The target is an SCP2 domain-containing protein from Actinomycetota, possibly a single domain of it: MMSVQYRVVFKKNDEAIEGPDDADVVIRIDAKNATMNPTTAFMAGKLKAEGNTRSLFEALWSGEAEKVISQLASRP

The starting binder is a nanobody, numbered sequentially along its chain: EVQLVESGGGLVQPGRSLTLSCAASGFPISDYVMGWYRQAPGKQRELVAAIFDDLAYYADSVKGRFTISRDNAKNSIYLQMNSLRPEDTALYYCAALDLVTQYSYWGQGTQVTVSS

The predicted pose of the binder on its target:
């Protein structure tokens, strides 16, 4: 099973993070875009990914990315 | 020059099937995320299905009815649309996402109309 780290960015030096630092792919999105469908956000260049491309699409197309990003964006 | 040409649209009755084709030129589709989008009048364009490597995505509204496939030798993708409903009426676009630049190339679209 491939591992994923998610980062939701609220402002410079203010990120909510889920997942290991040595993940196979790191997914980053600004909090203002966190309600977008993550695949749509990736296609529009608003969701960035670094690492394994297959792991990226497994996360996007399984529904995992939407769930985790939504949870991270809901922080107080 | 990158070009995507859709075909196979038409007017069909509910419950019938259509197959859409998208022929790509100027790039090998194996290096791209290929997809089908649709846009009904007055609505936003929505992702219907996508394919990368052996992974496929389907919107919930089409799961079990639509199948995306590709043929790398013909540099083409297809959308098999079964059990068509009036709600499937839309202009269907083929798209190719460049994974390095995240830029998307779009075809001109092919119209699918499902009506009695």
């Amino acid at each position: 099973m491939m591992s994923v780290q998610y980062r939701v960015v609220f402002k410079k030096n203010d990120e909510a993070i889920e997942g290991p630092d040595d993940a196979d792919v790191v997914i980053r999105i600004d909090a203002k875009n966190a309600t977008m469908n993550p695949t749509t956000a990736f296609m529009a260049g608003k969701l960035k990914a670094e690492g394994n491309t297959r792991s990226l699409f497994e996360a996007l197309w399984s529904g995992e990315a939407e769930k985790v990003i939504s949870q991270l964006a809901s922080r107080p | 020059e990158v070009q995507l040409v859709e075909s196979g649209g038409g007017l069909v009755q509910p419950g019938r099937s259509l197959t859409l084709s998208c022929a790509a030129s100027g790039f090998p589709i194996s290096d791209y995320v290929m997809g089908w989008y649709r846009q009904a009048p007055g609505k936003q364009r929505e992702l219907v299905a996508a394919i990368f490597d052996d992974l496929a995505y389907y919107a919930d509204s089409v799961k079990g009815r639509f199948t995306i496939s590709r043929d790398n030798a013909k540099n083409s993708i297809y959308l098999q649309m079964n059990s068509l409903r009036p709600e499937d009426t839309a202009l269907y676009y083929c798209a190719a996402l460049d994974l390095v630049t995240q830029y998307s190339y779009w075809g001109q679209g092919t119209q699918v109309t499902v009506s009695s």

Every structure and binding outcome here is a computer prediction, and none has been measured in an experiment.

Problem: What do the binder substitutions P28→T and A56→T do together? P28 in CDR1 has no lasting contact with the target, and A56 in CDR2 only grazes target W61.

Solution: Predicted affinity is essentially unchanged, so the starting design stays. T28 makes no lasting contact either, and T56 still grazes target W61, which probably explains why so little happens.

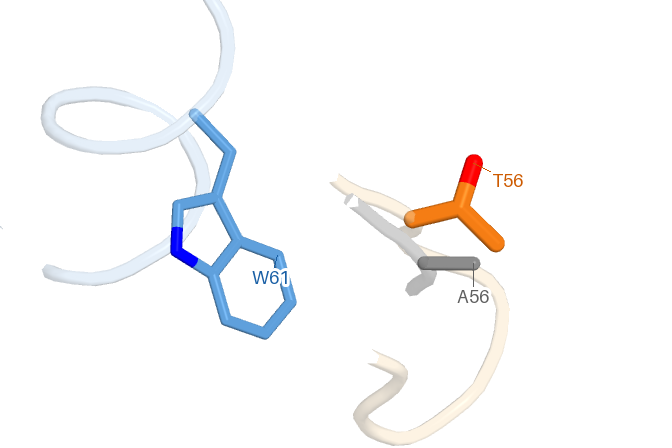
A56→T is shown beside target W61, with the old side chain gray, the new one orange and the target blue. The close-ups each come from a single predicted structure, whose polar contacts are dashed; the text goes by what most predictions agree on, which may be fewer bonds.

Problem: Binder L55 in CDR2 rests against target R54, F57, E58 and W61. What happens with L55→N?

Solution: The substitution is predicted to impair binding severely and is dropped. The candidate has no reliable pose from which to read contacts. Asparagine is close to leucine in size but polar, so it probably makes a poor partner for the target's aromatic rings.

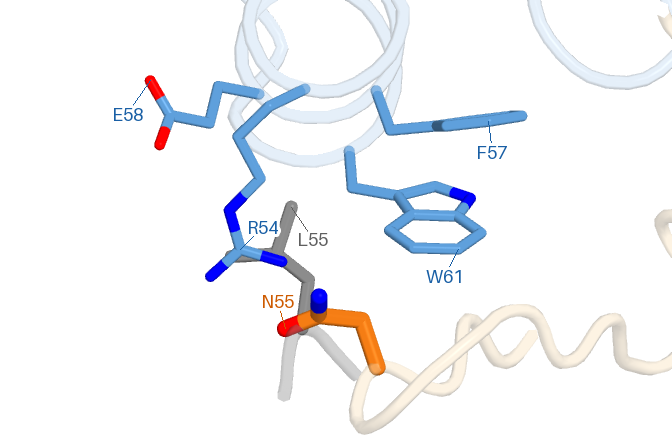
L55→N is shown with target R54, F57, E58 and W61.

Problem: How does L55→V fare, replacing the same binder leucine next to target R54, F57, E58 and W61?

Solution: Predicted affinity decreases sharply, and leucine stays. Again the binder cannot be placed with confidence. Valine is hydrophobic, but it is shorter and branches near the backbone, so it may not reach the surface that leucine covers.

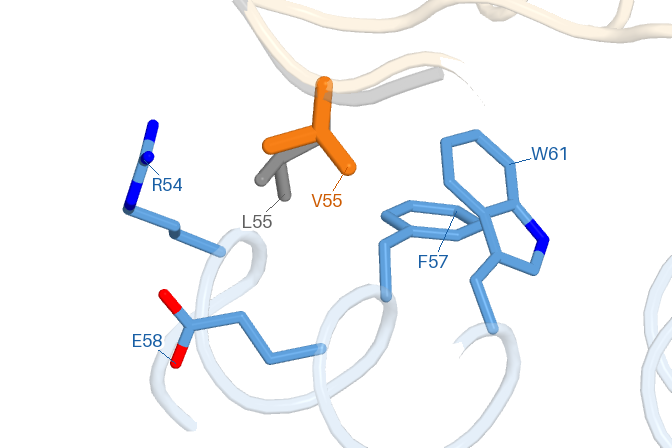
L55→V is laid onto the earlier design's pose, with target R54, F57, E58 and W61.

Problem: What if L55→N is paired with L99→V? Binder L55 meets the target helix carrying R54 and W61, while L99 in CDR3 touches target F42, T53 and F57.

Solution: The pair is expected to hurt, and neither substitution is kept. The loss is smaller than with L55→N alone, but without a trustworthy pose there are no contacts to explain the difference.

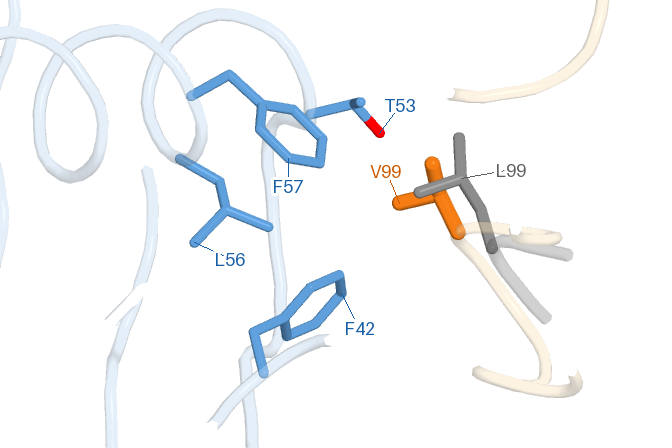
L99→V is shown with target F42, T53, L56 and F57.

Problem: Binder S104 in CDR3 just brushes target M43. What does S104→L do?

Solution: It is predicted to improve binding, and this candidate becomes the best design so far. L104 still only brushes M43. Elsewhere, binder Y57 gains contact with target T39, and binder L99 loses target T53. Leucine may suit a neighboring methionine better than polar serine does, though so light a contact does not fully explain the gain.

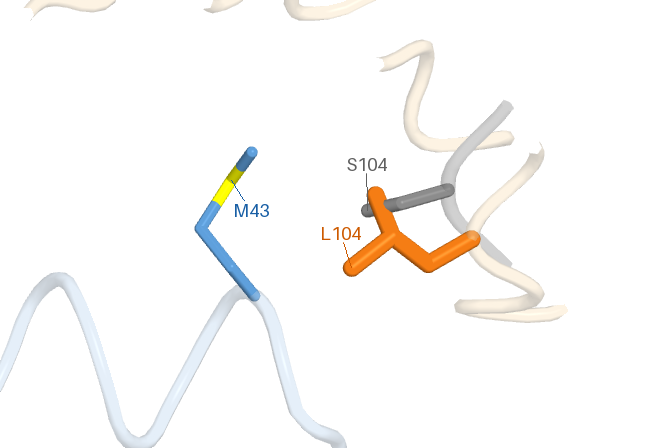
S104→L is shown beside target M43.

Problem: With L104 in place, what comes of P28→T plus F52→Y? Binder P28 has no steady partner, while F52 in CDR2 lies against target T53, F57 and W61.

Solution: Predicted affinity increases, and both substitutions join the best design so far. Y52 keeps the same partners, T28 stays uninvolved, and binder framework residue Y37 loses contact with target M43. Tyrosine preserves the aromatic ring and adds a hydroxyl, which might suit a partly polar site. Its location makes it the likelier contributor, but neither substitution is tested alone.

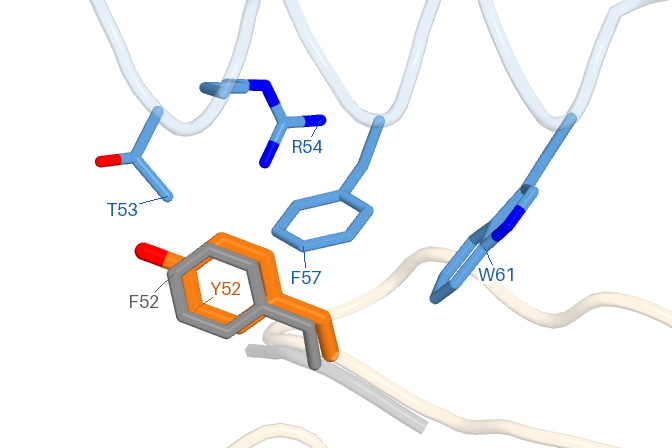
F52→Y is shown with target T53, R54, F57 and W61.

Problem: Binder A56 sits just within reach of target W61. What is the effect of A56→S?

Solution: The predicted effect is negative, so alanine remains. S56 touches W61 just as lightly, but its binder neighbor Y57 loses target T39. A small shift in CDR2 may be responsible. Polarity alone is a weak explanation, since threonine here is tolerated in the earlier pair.

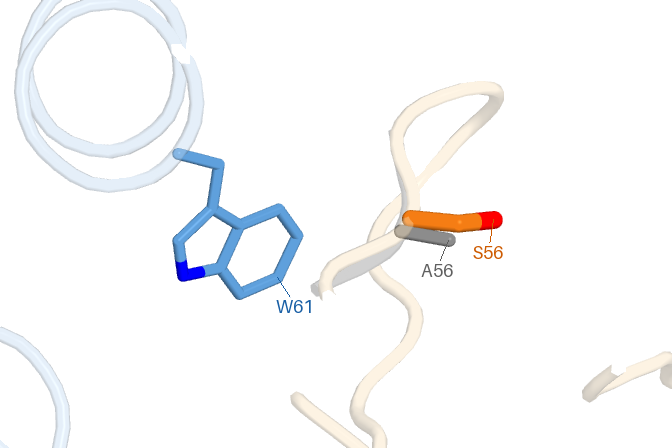
A56→S is shown beside target W61.

Problem: In the best design so far, V33 in CDR1 nestles among target M43, F57 and W61. How does V33→Y turn out?

Solution: It is expected to hurt badly and is discarded. Y33 meets the same residues, but the surrounding contacts change. Binder Y57 loses target T39, and binder L99 trades target F42 for T53, while binder Y52 and L104 settle against target R54 and M43, respectively. The large ring probably crowds a space suited to valine and displaces its neighbors.

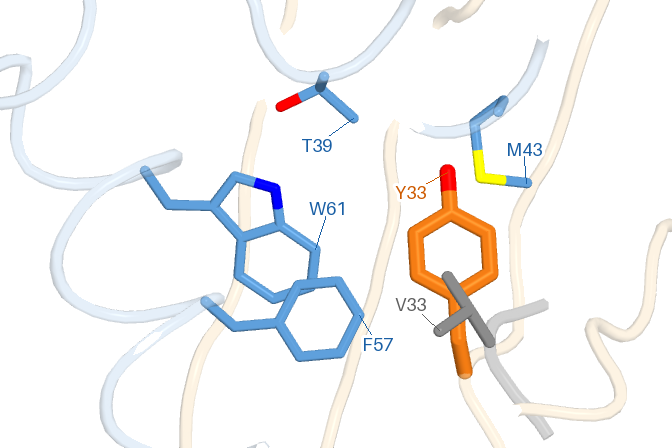
V33→Y is shown with target T39, M43, F57 and W61.

Problem: What about V33→E, at the same binder position facing target M43, F57 and W61?

Solution: A large decrease in predicted affinity follows, and valine stays. E33 keeps F57 and W61 but loses M43. Binder L47 and Y57 both leave target T39, and Y57 also loses its hydrogen bond to target N37. Placing a charge among nonpolar side chains likely carries a cost in lost hydration that nothing here repays.

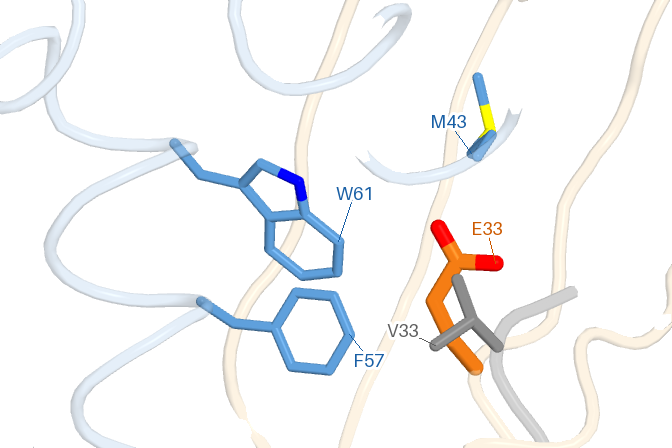
V33→E is shown with target M43, F57 and W61.

Problem: Binder L104 makes only glancing contact with target M43. Does L104→V change anything?

Solution: The predicted effect is strongly negative, so leucine is retained. V104 still grazes M43. Binder Y37 gains that methionine as a partner while binder V33 loses it, and binder Y57 loses target T39. Position 104 may influence how CDR3 sits, which would let it matter more than its direct contact suggests.

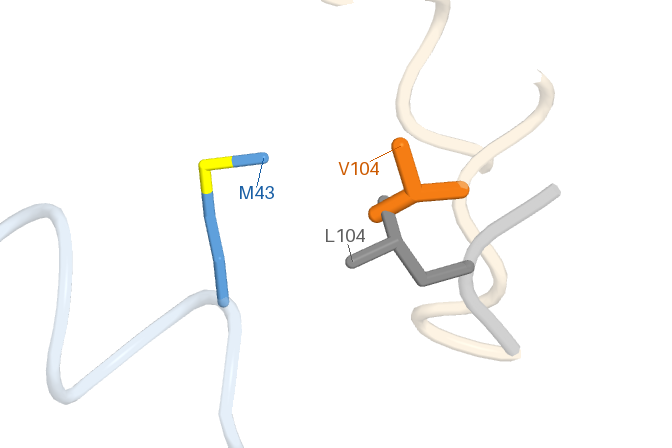
L104→V is shown beside target M43.

Problem: How does L104→I compare, exchanging the binder leucine at the fringe of target M43 for its isomer?

Solution: It is predicted to impair binding, though less than valine, and is not kept. I104 remains at the fringe. Binder V33 loses target M43, binder L47 loses target T39, and binder Y57 no longer hydrogen-bonds to target N37. New contacts from binder Y52, L99 and Q102 apparently do not compensate. Isoleucine and valine both branch next to the backbone, so leucine's shape seems to matter along with its hydrophobicity.

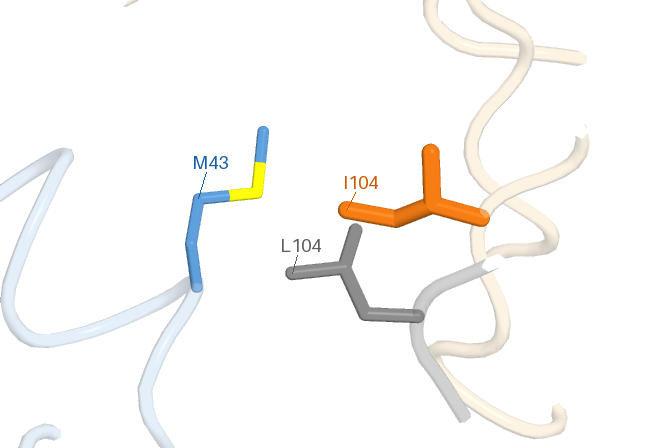
L104→I is shown beside target M43.

Problem: Binder A50 in CDR2 lies against target W61. What does A50→I bring?

Solution: Predicted affinity decreases, and alanine stays. I50 reaches target M43 as well as W61, and binder L104 closes in on M43. However, binder V33 and Y52 lose W61, and binder L55 loses target F57. The extra bulk plausibly holds these neighbors away from the aromatic patch.

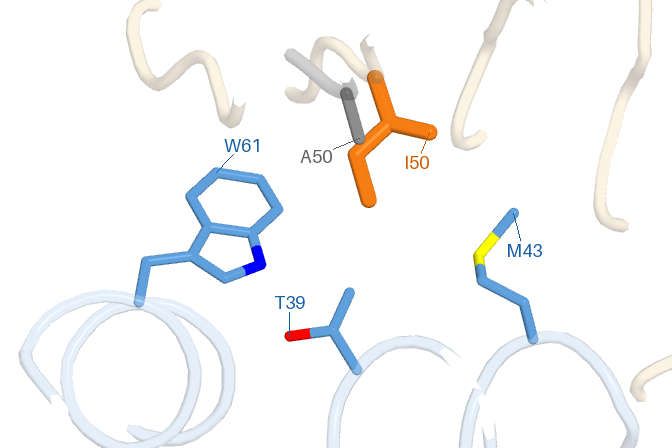
A50→I is shown with target T39, M43 and W61.

Problem: What happens with L55→Y, where the binder's leucine spans target R54, F57, E58 and W61?

Solution: This substitution is expected to hurt greatly and is rejected. Y55 keeps those partners and adds hydrogen bonds to R54 and E58, and the backbone of binder A56 gains one to W61. Yet binder V33 and Y52 both lose W61. The added polar bonds, which must compete with water, are probably worth less than a close fit around the tryptophan.

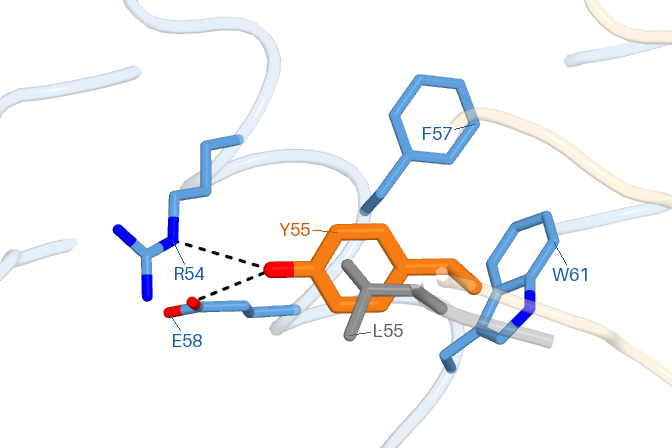
L55→Y is shown with target R54, F57, E58 and W61.

Problem: Binder L97 in CDR3 leans on target F42 and M43. What is the result of L97→K?

Solution: It is expected to help, and K97 enters the best design so far. Lysine keeps both contacts and adds hydrogen bonds to the backbone of the same residues, while binder Y37 and L104 now press against M43. Target F42 and M43 lie near a helix end, where backbone carbonyls are often available. Lysine's carbon chain likely stands in for leucine while its amino group reaches those oxygens.

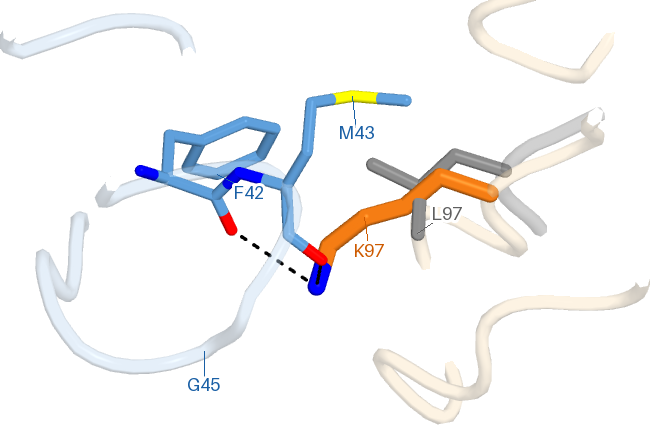
L97→K is shown with target F42, M43 and G45.

Problem: With K97 in place, how do V33→Y and A56→L fare together? Binder V33 contacts target M43, F57 and W61, and binder A56 skims W61.

Solution: The pair is predicted to impair binding substantially, and neither is carried forward. Y33 adds target T39 to its partners as binder Y57 loses it, and L56 still skims W61. Crowding at position 33 would fit the earlier tyrosine result, but the share due to L56 cannot be separated.

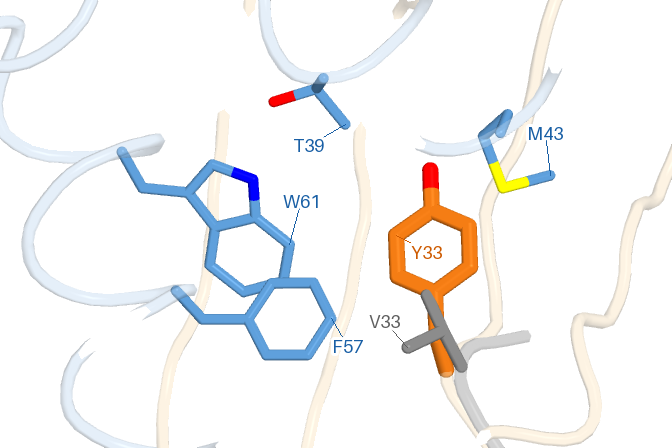
V33→Y is shown with target T39, M43, F57 and W61.

Problem: What follows from combining L55→Y with L99→A? Binder L55 covers target R54, F57, E58 and W61, and binder L99 bridges target F42 and F57.

Solution: Predicted affinity decreases steeply, and both leucines stay. Y55 keeps leucine's partners, but A99 touches only target T53. Binder V33, A50 and Y52 all lose target W61, despite gains elsewhere around target M43 and N37. Poorer coverage of the aromatic residues is the likely cause, although L55→Y is unfavorable alone and the cost of A99 is uncertain.

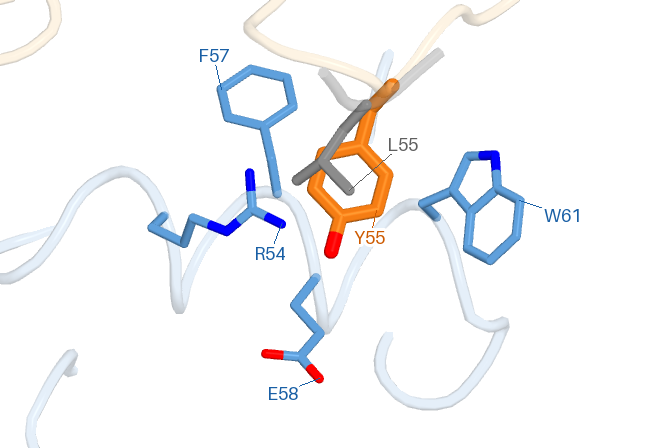
L55→Y is shown with target R54, F57, E58 and W61.

The best design overall carries P28→T, F52→Y, L97→K and S104→L. It has a confidently modelled interface and is predicted to bind far better than the starting nanobody.

Its sequence is: EVQLVESGGGLVQPGRSLTLSCAASGFTISDYVMGWYRQAPGKQRELVAAIYDDLAYYADSVKGRFTISRDNAKNSIYLQMNSLRPEDTALYYCAAKDLVTQYLYWGQGTQVTVSS

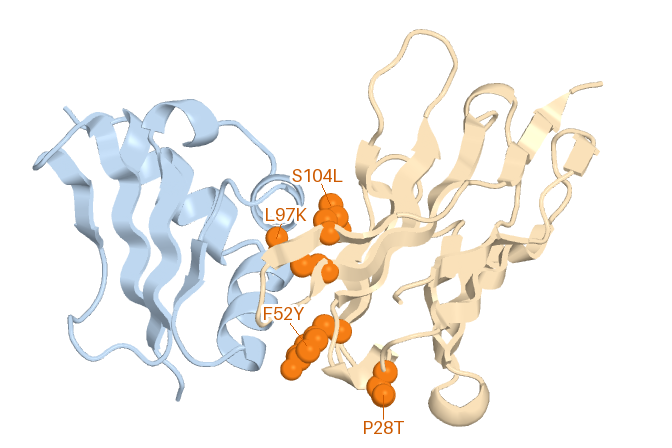
The whole final complex is shown with the target pale blue, the binder pale orange and the side chains that differ from the start as orange spheres.

Against this target, the predictions favor a close hydrophobic fit over F42, M43, F57 and W61. On the binder, that means compact V33 and A50, an aromatic ring at 52, and leucine at 55, where polar, shorter and larger replacements all fare much worse. Binder L99 bridges the two phenylalanines, although it is never changed alone. Framework residues Y37 and L47 extend the cover to target M43 and T39, and leucine is preferred at binder position 104 over serine, valine or isoleucine.

Polar groups are favored where they find partners without disturbing that fit. Binder K97 reaches the backbone of target F42 and M43, binder Y57 hydrogen-bonds to target N37, and binder D53 and D54, which are never varied, form salt bridges with target R54. The predictions argue against extra bulk at binder positions 33, 50 and 55, a negative charge at 33, serine at 56, and new contacts gained at the expense of the fit around target W61.